Researcher: The target is a hemerythrin-like domain-containing protein from Rhodospirillales: MPVLQWDDGLNVGVGFMDADHVVAAEQINGLADAADAAQRASLLAAFIDHCRHHFAREEGLMEKTGFFALGCHRGEHQRVLSELADVQAKLAAGESVDSYFRDDLPNWLMIHRNTMDAITAEFARSAGYTE

The starting nanobody is: QWQLVESGGGLVQAGGSLRLSCTASGFTFIIDYMGWYRQTAGNEREWVAFIDYDGKTKYADSVKGRFTISRDNAKNTVYLQMNSLKPEDTAVYYCAAFVKIRGPIYAFLQYWGQGTPVTVSS

Here is the predicted structure of the unmutated complex.
């Protein structure tokens, strides 16, 4: 069973966000099911890169629309990127990180989507963003 | 538990004014942002205005210059003064409150009132 089952019911209604979330969910499932540490390290580097690009686009949307809680949302992006860098170092050192990818990271995506991304997307649509 | 209670809605002629208020009760922490959204039948909610705890405001372009948001932190109450009302301002107006959570994951909790209908007749 994948650790995340993403469907259209989880879309927030902004096209690039929804597309990026599908990719993120697929990458998290791959990280949870990685065959060895080398594969997991490669997948993690790709996931971090995806997050950096995705977060930059979200933050750009928040700036463009004047989202009232941009600072709080950006702060969480910075926190999770720092966390991912720490996990990357642990993986490189041969430490066990399986529970992070099977439990913590999937849970993070769901909470972040359900709270911060949903409100950001709703605000953007109500401010006239149509994509 | 918590409540957001709107009041002040009703029927008004075009060009008229209306003042909405929303009182938050049952919150044991600071409400970081309060604001107003509106919704017409068959459409998504549309953001109207918000105000943070320090009084910083922001308005949708469609209401800028006509609507003023304010808050009384001592009463946990937000107000929306609506002037120069137009028939297109007809909607159900919802009070919203937003609370920042700092735990292992930063999160954003949202709370909504029941809505107060506003009708602007031509």

Modeller: All structures and binding outcomes here are computed predictions, not measurements.

Researcher: Numbering each chain sequentially, the first step is I105F in the binder's CDR3. How does it fare?

Modeller: It comes out far ahead in the prediction and becomes the parent, the design that later steps build on and are compared with. Isoleucine rests against the target's W108 and I111. Phenylalanine keeps both and reaches R79, so a broad ring may cover this helical surface better. Elsewhere, binder W47 gains contact with target S126, and binder F108 with target F67.

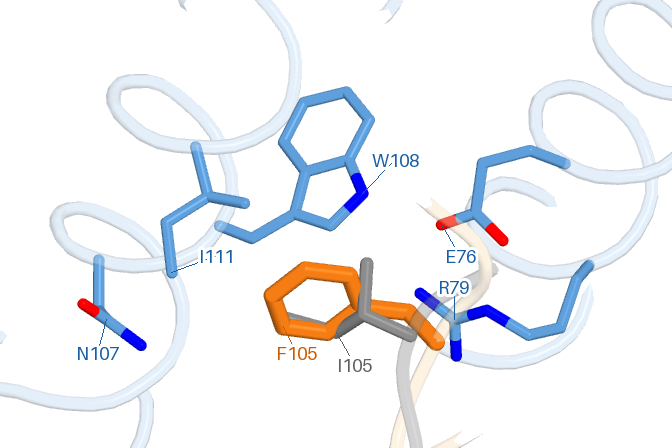
I105F, with the old side chain gray, the new one orange, and target E76, R79, N107, W108 and I111 blue. In every panel, a dashed line is a polar contact in that particular model; the discussion ignores those that don't recur across predictions.

Researcher: What about A107W, in the same loop?

Modeller: It underperforms badly in silico, so alanine stays. A107 sits against target T115, whereas the tryptophan variant cannot be placed reliably on the target. The double ring is probably too bulky there.

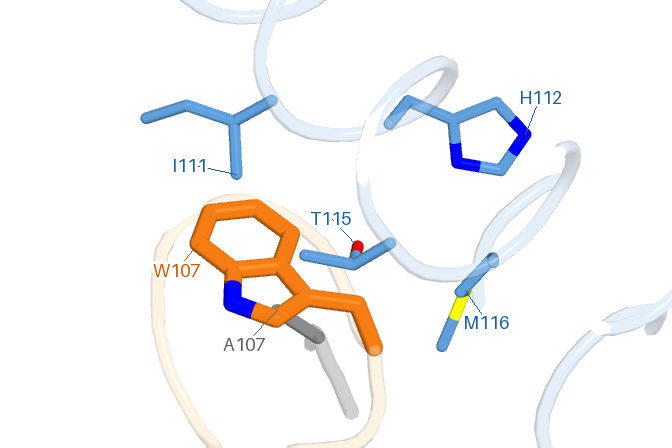
A107W laid onto the parent's pose, beside target I111, H112, T115 and M116.

Researcher: How does F105K compare?

Modeller: It falls far behind in the prediction, and F105 is kept. The ring lies against target R79, W108 and I111, but lysine yields no dependable complex. A flexible, positive side chain plausibly suits neither the hydrophobic patch nor the nearby arginine.

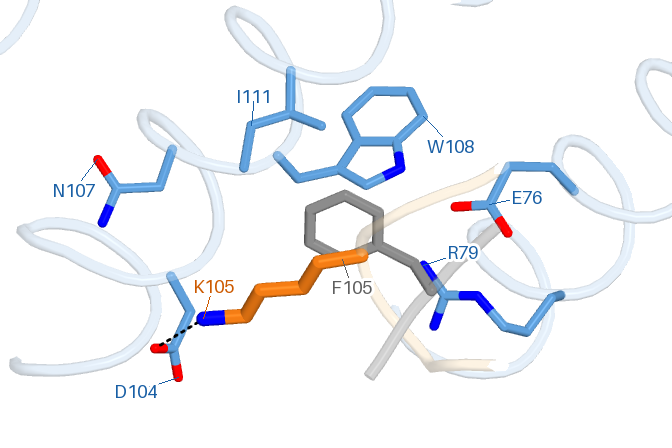
F105K among target E76, R79, D104, N107, W108 and I111.

Researcher: And Q110K, toward the end of CDR3?

Modeller: It underperforms the parent in silico and is dropped. Lysine keeps glutamine's contact with target I119 and adds a salt bridge to E122, while binder W47 gains target A127. However, target S126 loses its packing with binder Y37 and a backbone hydrogen bond with W47, and binder F108 leaves target F67. Those losses may outweigh the new charge pair.

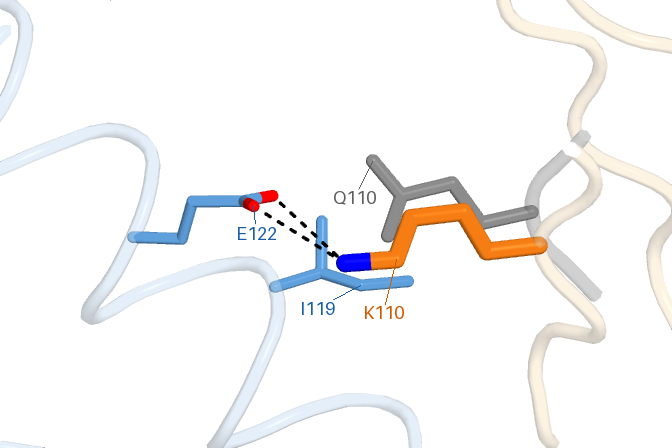
Q110K beside target I119 and E122.

Researcher: What does K58L do in CDR2?

Modeller: The prediction puts it far behind, so lysine remains. K58 touches G66 in a target loop, and with leucine the binding arrangement becomes uncertain. That spot may prefer a long side chain with a polar tip, though this contact alone does not explain so large a drop.

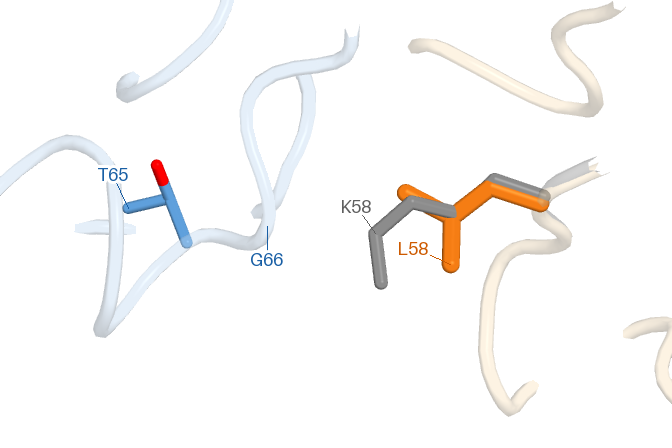
K58L laid onto the parent's pose, near target T65 and G66.

Researcher: Back in CDR3, what happens with F108L?

Modeller: It outperforms the parent by a wide margin in silico, making I105F/F108L the new parent. Phenylalanine touches target F67, A69, C72, M116 and I119, while leucine retains only I119. The contacts do not explain the gain. Perhaps a smaller hydrophobic side chain fits between the target's loop and helices with less strain.

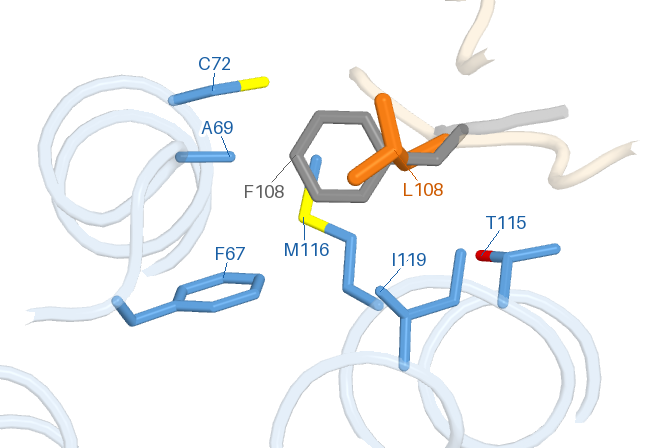
F108L among target F67, A69, C72, T115, M116 and I119.

Researcher: Where does A107Q land?

Modeller: About level in the prediction, so the parent stands. Glutamine trades alanine's contact with target T115 for I111, and binder L108 picks up target M116. The position apparently has room for a longer, flexible side chain.

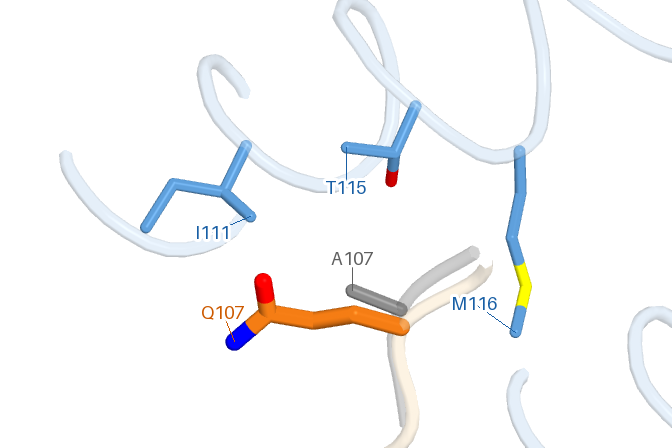
A107Q beside target I111, T115 and M116.

Researcher: What follows from the substitution L108T?

Modeller: It comes out far behind in the prediction, and leucine is retained. L108 leans on target I119, while the threonine variant has no trustworthy placement. Threonine is shorter, polar and branched near the backbone, so it probably fills this largely hydrophobic site poorly.

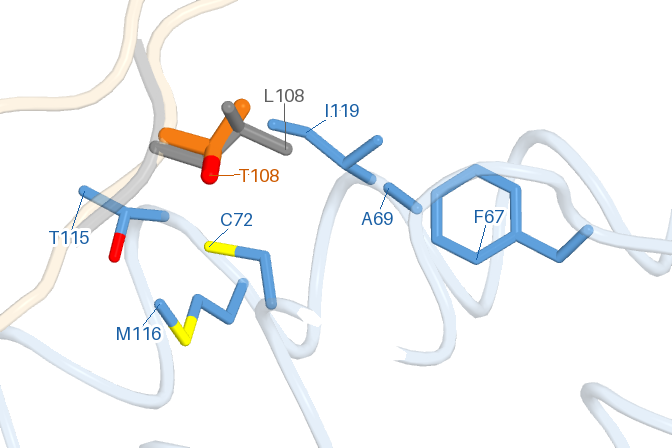
L108T among target F67, A69, C72, T115, M116 and I119.

Researcher: How about Q110L?

Modeller: It underperforms heavily in silico, so glutamine stays. In this parent, Q110 both touches target I119 and hydrogen-bonds to E122. Leucine keeps the packing but cannot make that bond, and a new hydrogen bond from binder K58 to the backbone of target G66 does not compensate. Together with Q110K, this suggests a preference for a neutral, polar side chain.

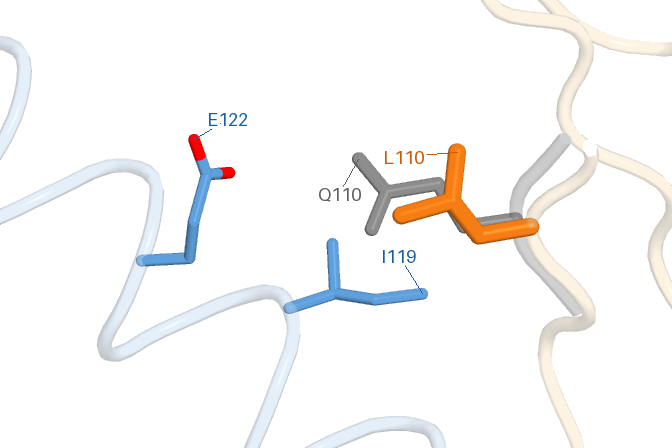
Q110L beside target I119 and E122.

Researcher: In CDR1, what is the result of Y33E?

Modeller: It ends up far behind in the prediction and is not carried forward. Tyrosine lies against F68 and A69 in the target's loop, and glutamate gives no reliable complex. The likely cost is replacing a ring with a charge beside nonpolar residues.

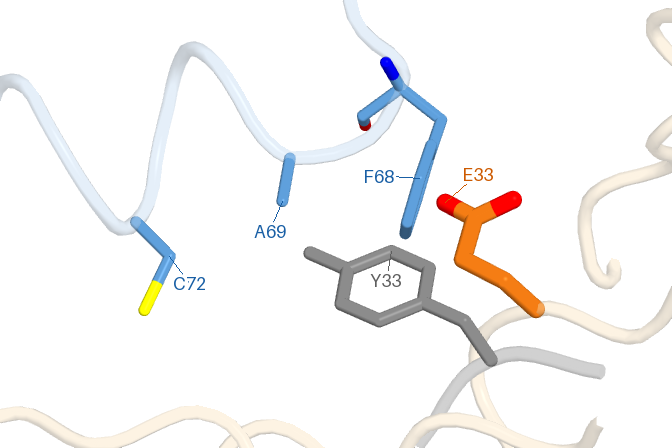
Y33E near target F68, A69 and C72.

Researcher: And the substitution A107H?

Modeller: It roughly ties in silico, leaving alanine in place. Histidine keeps target T115 and adds I111 without a predicted benefit. Since glutamine is also tolerated, tryptophan's trouble looks like a size limit.

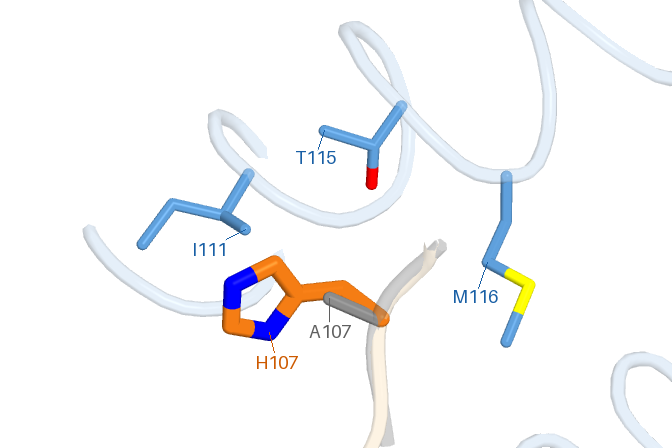
A107H beside target I111, T115 and M116.

Researcher: What does F105Y change?

Modeller: The prediction is about even, so phenylalanine remains. Tyrosine holds target W108 and I111, gives up R79 and hydrogen-bonds to the backbone of D104, while binder L108 gains target M116. Set beside isoleucine and lysine, this points to the aromatic ring as the useful feature.

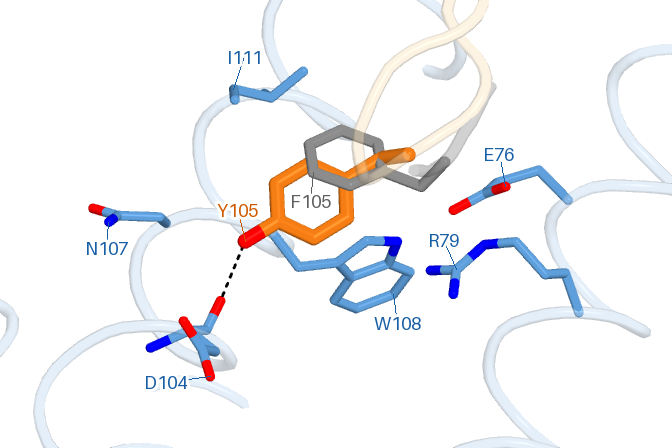
F105Y among target E76, R79, D104, N107, W108 and I111.

Researcher: Next door in CDR3, how does Y106L do?

Modeller: It comes out ahead in the prediction and joins the parent. Tyrosine lies along target G75 and E76, whereas leucine meets C72 and M116, keeping the backbone hydrogen bond to E76. Binder L108 also gains target M116, though F105 loses target R79. Leucine may suit these sulfur-containing neighbours, or its smaller size may let the loop settle.

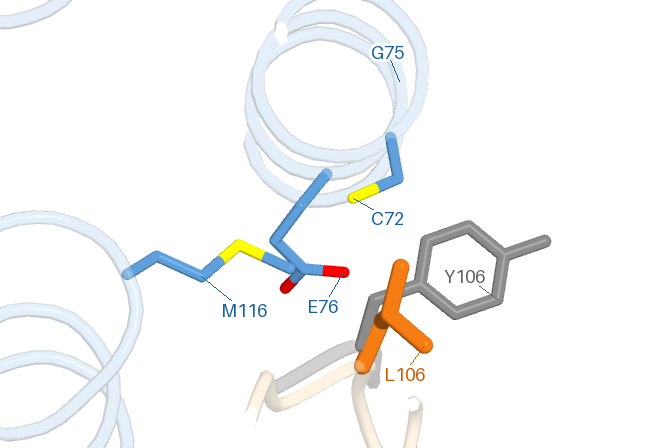
Y106L among target C72, G75, E76 and M116.

Researcher: Returning to CDR1, what about Y33F?

Modeller: It draws roughly level in the prediction, and tyrosine stays. Both rings rest on target F68 and A69. Given the result with glutamate, the ring appears important and the hydroxyl dispensable.

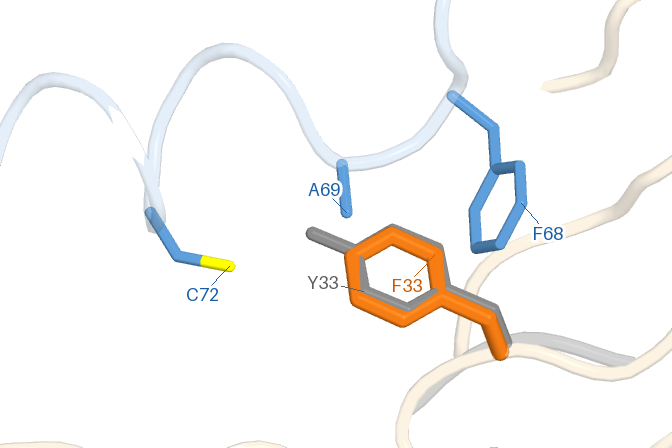
Y33F near target F68, A69 and C72.

Researcher: And L106N in CDR3?

Modeller: It performs about the same in silico, so leucine is kept. Asparagine gives up target C72 and M116 but adds a hydrogen bond to E76 alongside the backbone one. Binder F105 gains target D104 and N107, while binder K58 loses its packing on target G66, and binder Q110 and W112 lose contacts with target E122. These changes seem to cancel, so size may matter more here than hydrophobicity.

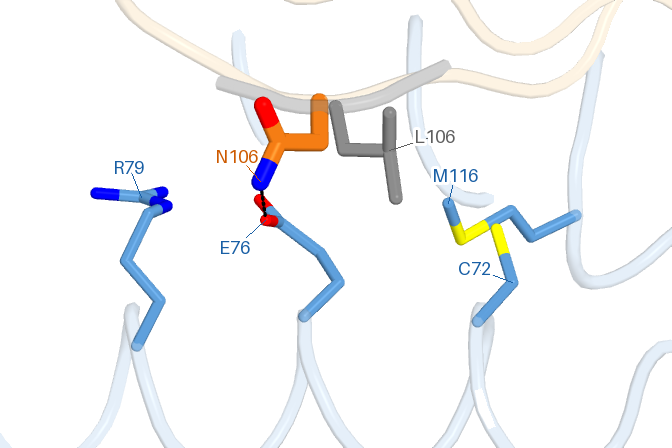
L106N among target C72, E76, R79 and M116.

Researcher: Which design ranks highest overall?

Modeller: I105F/Y106L/F108L, which far outperforms the start in silico and has a confidently predicted interface: QWQLVESGGGLVQAGGSLRLSCTASGFTFIIDYMGWYRQTAGNEREWVAFIDYDGKTKYADSVKGRFTISRDNAKNTVYLQMNSLKPEDTAVYYCAAFVKIRGPFLALLQYWGQGTPVTVSS

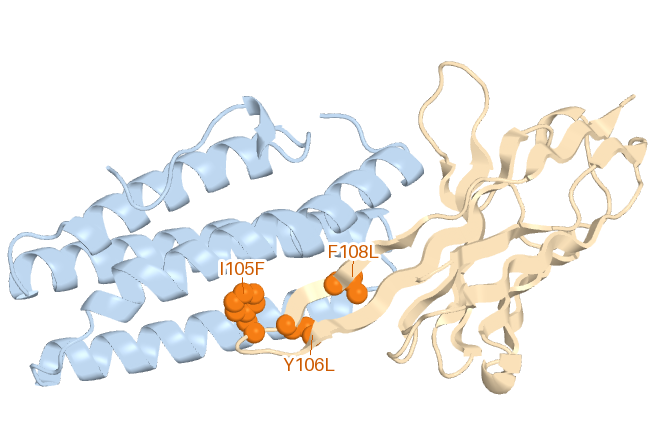
The whole complex, with the target pale blue, the binder pale orange and the I105F/Y106L/F108L side chains as orange spheres.

Researcher: What does this target want from a binder?

Modeller: In CDR3, the predictions favor an aromatic ring at 105 against target W108 and I111, a medium-sized leucine or asparagine at 106 near target E76, leucine at 108 against target M116 and I119, and glutamine at 110 beside target E122. Position 107 accepts alanine, glutamine or histidine. Elsewhere they favor a ring at 33 on target F68 and A69, and lysine at 58 by target G66. Binder W47, F50 and F98 add aromatic packing, and binder E44 pairs with target R125, though these positions are untested.

The substitutions to avoid, on these predictions, are lysine at 105, glutamate at 33, tryptophan at 107, threonine at 108, leucine at 58, and leucine or lysine at 110. Tyrosine at 106 and phenylalanine at 108 also trail the smaller leucine.